# Nanobody substitutions against a DUF4426 domain protein

The starting design was a nanobody (VHH) directed at a DUF4426 domain-containing protein from Betaproteobacteria.

Target: MPRLISRSLALLALFALATSAPAAGNLAPQTSSQSSVTVKVTPQSLAGAEWAFELVFDTHTQDLKDEPLNSAVLVVDGGAPSAATDWKGDAPGGHHRKGVLRFKAPPGSAANVELRLKRPAESAPRVFRWQLR

Starting design: QVQLQESGGGLVQAGGSLRLSCAVSGITFSLYLVYWYRQAPGKQRELVAIINLNGRTSYADSAKGRFTISRDNTKNTVYLQMDNLKPEDTAVYYCNALGFRGEYWGQGTQVTVSS

The predicted pose of the binder on its target:
């Protein structure tokens, strides 16, 4: 059954992508592509009193009307979610938007960081994860 | 168990007003973003309004200037005040909560705006 062996090898290749070193060893960018919109989130500072994340939205087909200040939450180590405190970026509209979203740093050290972003046209949130230790 | 229950829908004349409520139980309500969505027959579900953990709000273009979302964390309730209603606002309205342990949806309340 050579075709079954080939399908098994393809599944192993998919698992290899799932087993690539987690971005969370460091602050590597996390990317979500769905519904013709790509969102890339890059932690810029996860130290000090404020945490900062760069958000980049790209699409060929939609008018990007997101308001990230009001549509994102931060969850650290399964703790209470935090609202964003500041957004400095491109105005709503267009096919490419970039900005920096800020949160008050949670108390204590952090191991697992999760940013959840609800896009206006999407009924499920996009989730971006980093493991810092 | 988590429950979101919408109420306050009904039949109203164009130009009239309605106030929808979403009562939330089974979670620590103050830790959740709350959304109002609506779905008209034959159309996709669309976002109407967002209220953040700290009370900041956002609105879809179709709702701006006419609808106001608010929350009362002591009553675990989110409201949607809908003013100057139009026939095109006719839809089932859903509340949706997003937070620490996931996402929850209500069953919806019907709003019908007569011309």
């Amino acid at each position: 059954m050579p075709r079954l062996i080939s399908r098994s090898l393809a599944l192993l290749a998919l698992f290899a992508l799932a087993t690539s070193a987690p971005a969370a060893g460091n602050l590597a960018p996390q990317t979500s592509s769905q519904s013709s919109v790509t969102v890339k989130v890059t932690p810029q500072s996860l130290a000090g009193a404020e945490w900062a994340f760069e958000l980049v939205f790209d699409t060929h087909t939609q008018d990007l009307k997101d308001e990230p200040l009001n549509s994102a939450v931060l969850v650290v180590d399964g703790g209470a979610p935090s609202a964003a405190t500041d957004w400095k970026g491109d105005a709503p509209g267009g096919h490419h938007r970039k900005g920096v979203l800020r949160f008050k740093a949670p108390p204590g050290s952090a191991a697992n960081v999760e940013l959840r972003l609800k896009r206006p046209a999407e009924s499920a949130p996009r989730v971006f994860r980093w493991q810092l230790r | 168990q988590v429950q979101l229950q919408e109420s306050g829908g009904g039949l109203v004349q164009a130009g009239g007003s309605l106030r929808l409520s979403c009562a939330v139980s089974g979670i620590t309500f103050s830790l959740y973003l709350v959304y109002w969505y609506r779905q008209a027959p034959g159309k996709q579900r669309e976002l109407v309004a967002i209220i953040n953990l700290n009370g900041r709000t956002s609105y879809a273009d179709s709702a701006k200037g006419r609808f106001t979302i608010s929350r009362d964390n002591t009553k675990n309730t989110v409201y949607l005040q809908m003013d100057n209603l139009k026939p095109e606002d006719t839809a089932v309205y859903y509340c949706n909560a997003l937070g620490f342990r996931g996402e929850y949806w209500g069953q919806g309340t019907q709003v019908t705006v007569s011309s």

All structures here were predicted, and every effect on binding was judged from a model's assessment of the interface, not measured. Residues are numbered sequentially along each chain, not by an antibody scheme.

The binder's CDR2 lay along target loop residues E67–N70 and P81–A84, while L33 in CDR1 rested on target S71 and V73. CDR3 hydrogen-bonded through its backbone to target R116 and reached target V75 and P125. Binder Y35, Y37, N96 and E103 gathered around target K118. This design was the first reference.

## 1. L31Y

Binder L31, in CDR1, only grazed target A80 and P81. With tyrosine there, the variant was predicted to bind more tightly and became the reference. Y31 settled against both residues, probably because a broad ring suits a proline surface. The gain came although binder Y37 lost its contacts with target K118, and binder F100 its contact with target V75.

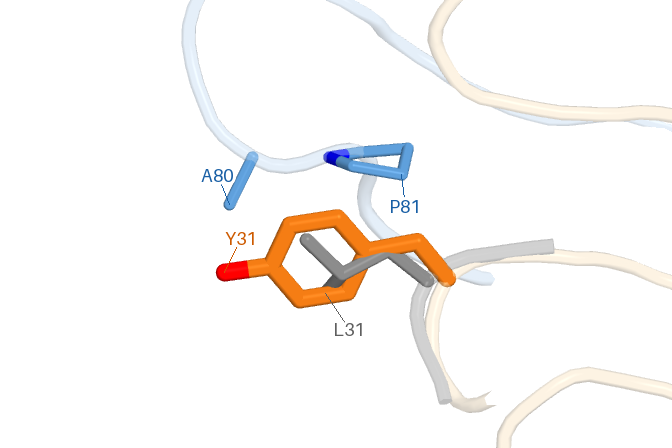
L31Y beside target A80 and P81, with the old side chain gray, the new one orange and target residues blue. Only one of the repeated predictions is pictured each time, with dashes for its possible hydrogen bonds; the text goes by what most predictions agree on, which may be fewer bonds.

## 2. N52L, L53R, Y59N

In CDR2, N52 hydrogen-bonded to target N70, L53 lay against target P81–A83, and Y59 brushed target E67. The substitutions were predicted to destabilize the complex severely and were dropped. The variant could not be placed reliably. Losing a polar partner and putting charge on a largely nonpolar patch were both plausible causes.

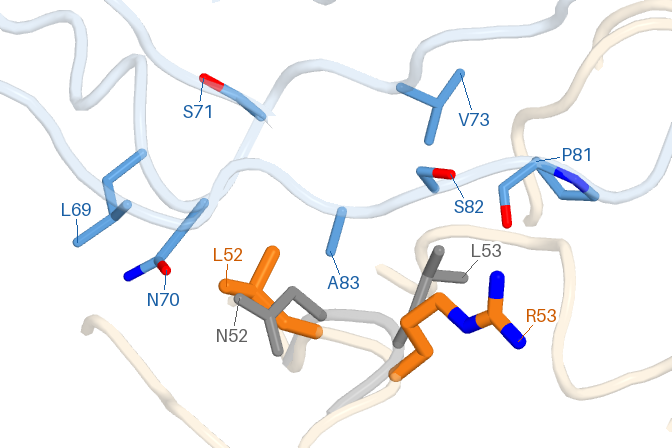
L53R and N52L laid onto the earlier design's pose, near target L69–S71, V73 and P81–A83.

## 3. S58T

Binder S58, in CDR2, hydrogen-bonded to target E67. Threonine left predicted binding about the same, so the reference stood. T58 touched target E67 and N70 and hydrogen-bonded to the latter. These gains may have been offset, since binder L47 left target P120 and binder D61 lost its salt bridge to target K65.

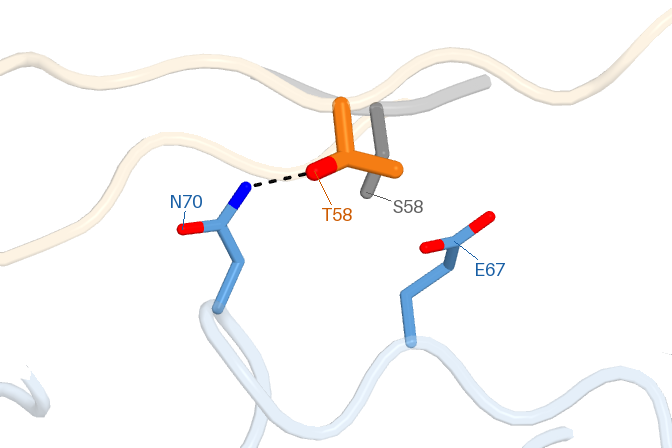
S58T beside target E67 and N70.

## 4. R101S

R101, in CDR3, made only glancing contact with target R116. Serine had little effect on predicted binding and was not kept. Its contact was equally faint, suggesting that this side chain contributed little.

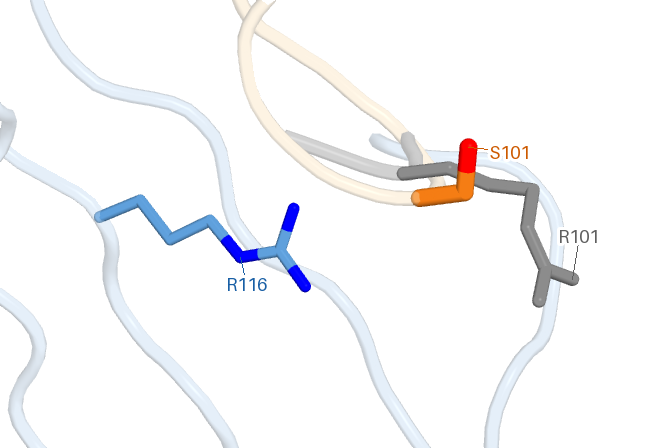
R101S near target R116.

## 5. N54V, E103D

N54, in CDR2, had no consistent target contact, while E103, in CDR3, formed a salt bridge with target K118 and touched target P125. The pair was predicted to stabilize the complex and was carried forward. V54 added a nonpolar contact with target A83 and D103 retained both partners, though binder N52 lost its hydrogen bond to target N70. The new contact, the shorter acid or both could have been responsible.

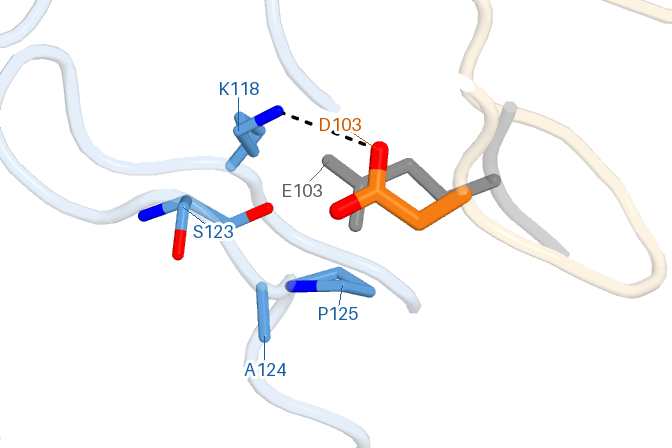
E103D with target K118 and S123–P125.

## 6. L53D, F100Y, G102P

Binder L53 covered target V73 and P81–A83. In CDR3, F100 touched target V75 and G78 and hydrogen-bonded through its backbone to target R116, which binder G102 skimmed. This variant was predicted to bind far more weakly and was discarded. No dependable binding geometry emerged. Aspartate may have been costly to bury, or the added hydroxyl and rigid proline may have disturbed CDR3.

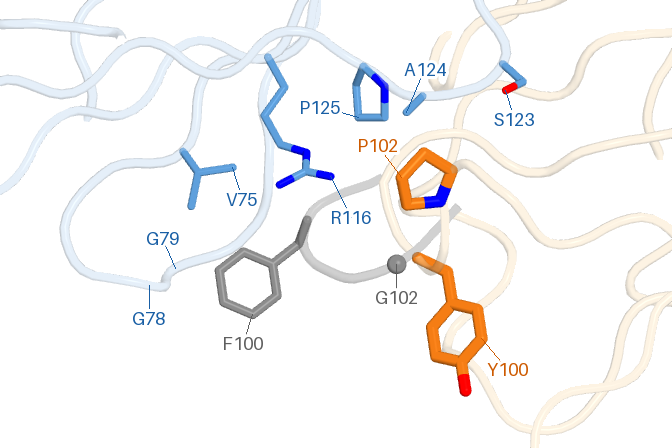
F100Y and G102P laid onto the earlier design's pose, near target V75, G78, R116 and P125.

## 7. G55D

G55, in CDR2, had no lasting contact with the target. Aspartate was predicted to destabilize the complex, so glycine stayed. D55 found no partner either, while binder L53 lost target V73 and binder F100 lost target G78. The effect was probably indirect, as glycine permits loop shapes that other residues adopt less easily.

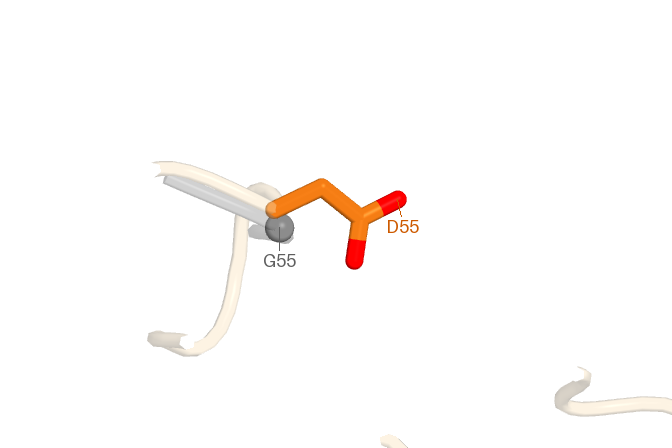
G55D, with no target residue close enough to be drawn.

## 8. V54I, S58K, D103F

Binder V54 touched target A83, binder S58 hydrogen-bonded to target E67 and N70, and binder D103 paired with target K118 beside P125. Much weaker binding was predicted, and the reference held. The modelled placement was uncertain. Removing the acid and the hydroxyl may have broken two polar anchors, but their effects could not be separated.

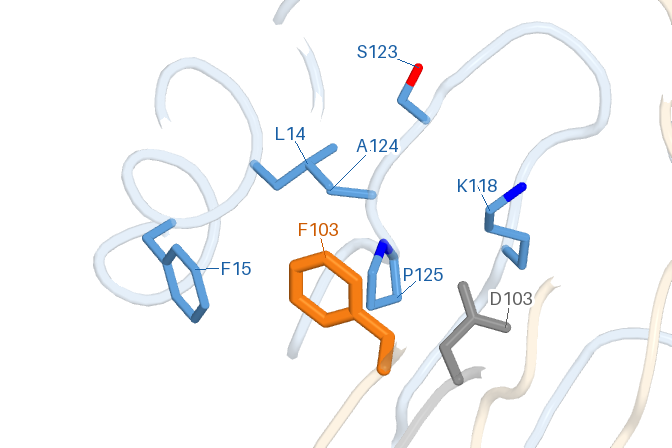
D103F with target L14, F15, K118 and S123–P125.

## 9. S58T, R101S

In the reference, S58 hydrogen-bonded to target E67 and N70, and binder R101 had no regular partner. Predicted stability was essentially unchanged, and the pair was not adopted. T58 kept both hydrogen bonds and leaned on target E67, while binder S101 remained unengaged. Threonine's hydroxyl apparently did the same job as serine's.

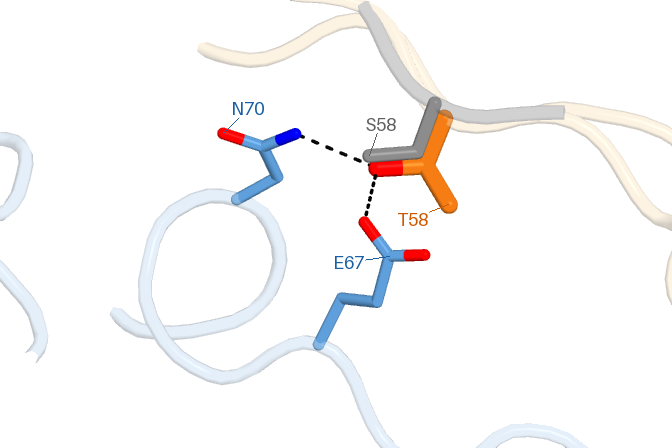
S58T with target E67 and N70.

## 10. L33F, Y35F, R56K

In CDR1, L33 rested on target S71 and V73, and Y35 on target K118. R56, in CDR2, lay along target L69 and N70 and hydrogen-bonded to the backbone of target A84. Predicted to bind more weakly, the variant was set aside.

Binder F33 spread over more of the target and F35 stayed on target K118, but binder K56 only brushed target N70. Neighbouring CDR2 contacts also shifted, with L53 losing target V73 and V54 losing target A83. Lysine may have been unable to replace arginine's flat, hydrogen-bonding tip, or F33 may have crowded CDR2.

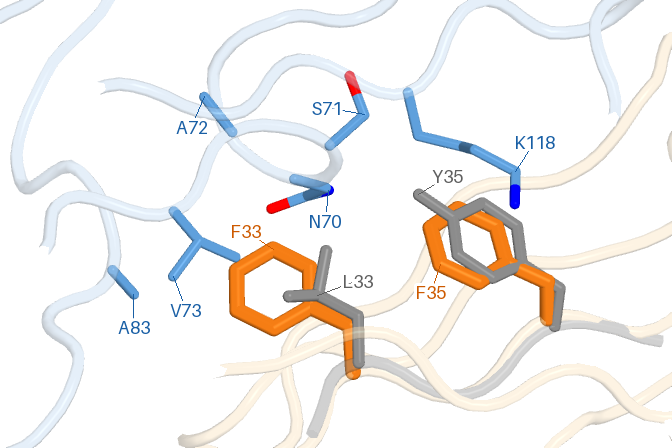
L33F and Y35F with target N70–V73, A83 and K118.

## 11. S58G, G102R

Binder S58 hydrogen-bonded to target E67 and N70, while binder G102 skimmed target R116. Together the substitutions were predicted to destabilize the complex, and neither was kept. G58 lost both hydrogen bonds, R102 gained no firm contact, and other contacts rearranged. The missing hydroxyl was a likely cause, though arginine could also have strained CDR3.

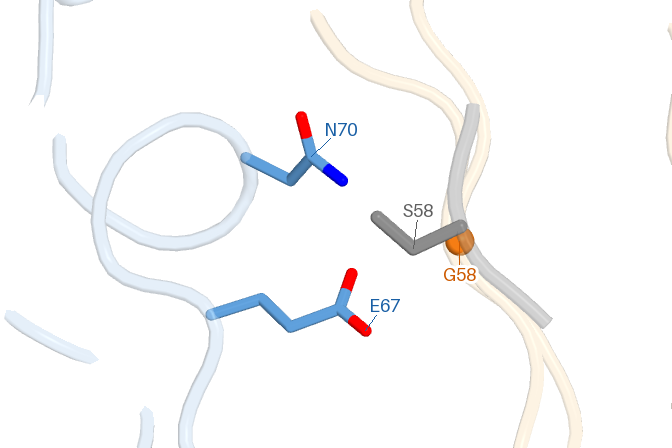
S58G beside target E67 and N70.

## 12. V54Y, R56D, D103L

Binder V54 met target A83, binder R56 engaged target L69, N70 and A84, and binder D103 contacted target K118 and P125. The prediction was for far weaker binding, leaving the reference in place. Without a trustworthy pose the cause stayed open, with loss of the salt bridge and of arginine's reach both candidates.

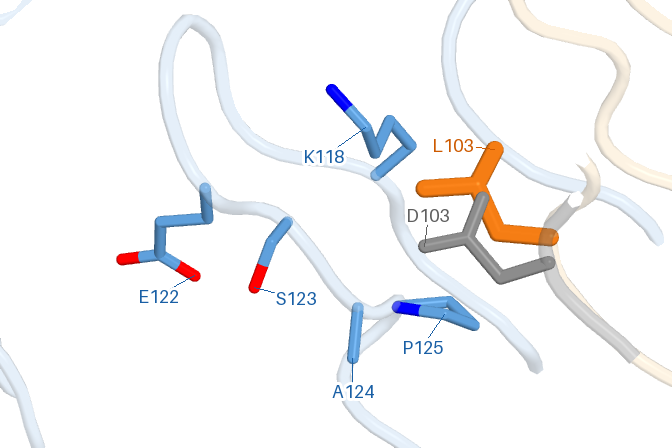
D103L with target K118 and E122–P125.

## 13. L33K, F100H, D103V

Binder L33 sat on target S71 and V73, binder F100 on target V75 and G78, and binder D103 opposite target K118. These changes were predicted to destabilize the complex greatly and were rejected. The model found no convincing arrangement. Two nonpolar contacts had become polar and an acid nonpolar, plausibly mismatching all three sites.

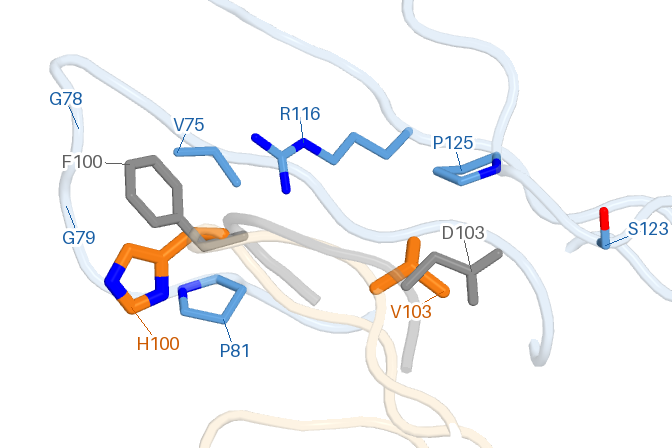
F100H and D103V near target V75, G78, P81, R116 and P125.

## 14. Y31L, V54L

Binder Y31 lay against target A80 and P81, and binder V54 against target A83. The variant was predicted to bind more weakly and was not retained. L31 kept only target P81, while L54 still reached target A83. New hydrogen bonds from binder Y35 and W105 to the target backbone evidently did not compensate. The result fitted the preference for tyrosine in variant 1, although V54L may have contributed.

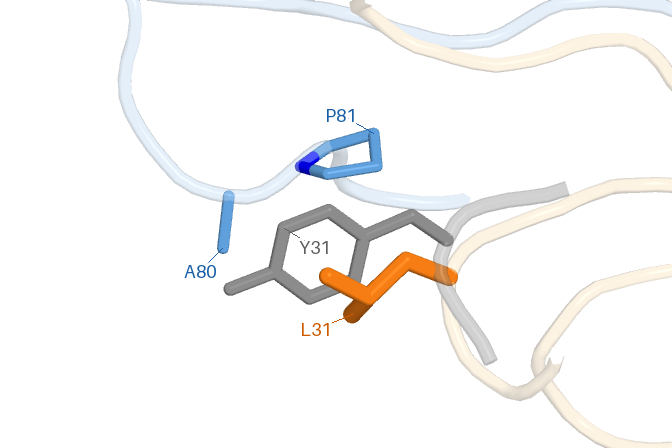
Y31L beside target A80 and P81.

## 15. S58T, L98F, R101S

L98, in CDR3, touched target K118 and P125. Binder S58 hydrogen-bonded to target E67 and N70, and binder R101 lacked a stable contact. This variant was predicted to bind far more tightly and became the reference.

F98 spanned target R116, L117, K118 and P125. Binder Y35 gained a hydrogen bond to the backbone of target K118, and binder N52 regained one to target N70. T58 bonded to target N70 and touched E67, while S101 grazed target R116. Variant 9 had shown the other two substitutions to be neutral on the same reference, so the gain pointed to L98F. Its larger ring probably covered the target strand and neighbouring proline more fully.

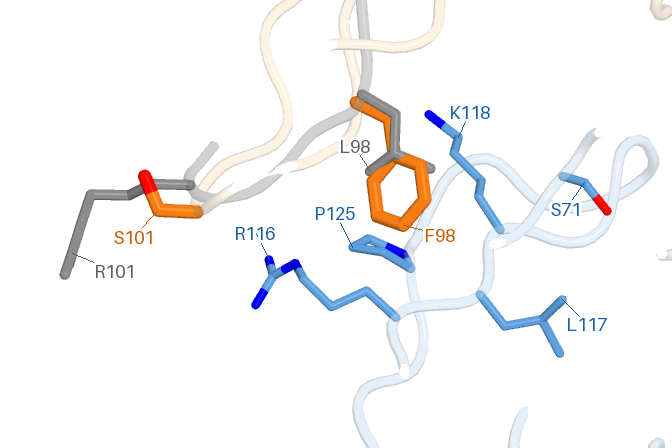
L98F and R101S with target S71, R116–K118 and P125.

## The final design and what the target favors

Variant 15 was the best overall, carrying L31Y, N54V, S58T, L98F, R101S and E103D. It had a confidently modelled interface and was predicted to bind far more tightly than the starting design.

Final design: QVQLQESGGGLVQAGGSLRLSCAVSGITFSYYLVYWYRQAPGKQRELVAIINLVGRTTYADSAKGRFTISRDNTKNTVYLQMDNLKPEDTAVYYCNAFGFSGDYWGQGTQVTVSS

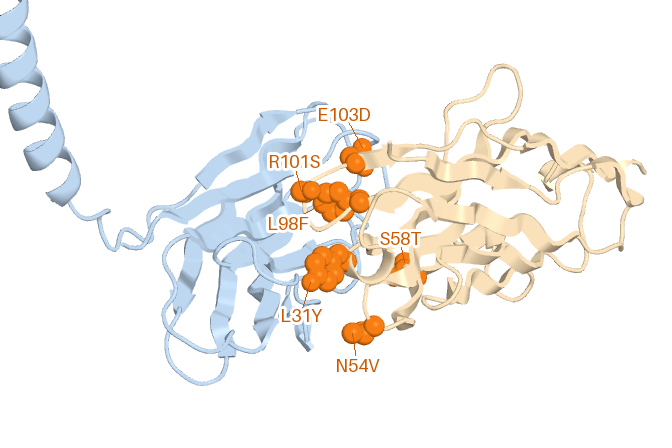
The final complex, with the target pale blue, the binder pale orange and side chains that differ from the start as orange spheres.

The predictions most clearly favored aromatic rings near target prolines: phenylalanine at binder position 98, over target R116–K118 and P125, and tyrosine at binder position 31, against target A80 and P81.

Other preferences rested largely on combined substitutions and were less certain. Favored binders kept an acid at 103 for target K118, serine or threonine at 58 for target E67 and N70, and arginine at 56 for target L69 and A84. They also kept N52 facing target N70, and nonpolar L33, L53, V54 and F100 over the target surface around V73, V75 and P81–A83. Binder position 101 accepted either arginine or serine.

The predictions argued against aspartate in place of binder G55 and, more tentatively, against charge at binder positions 33 or 53, loss of the hydroxyl at 58, and a hydrophobic residue at 103.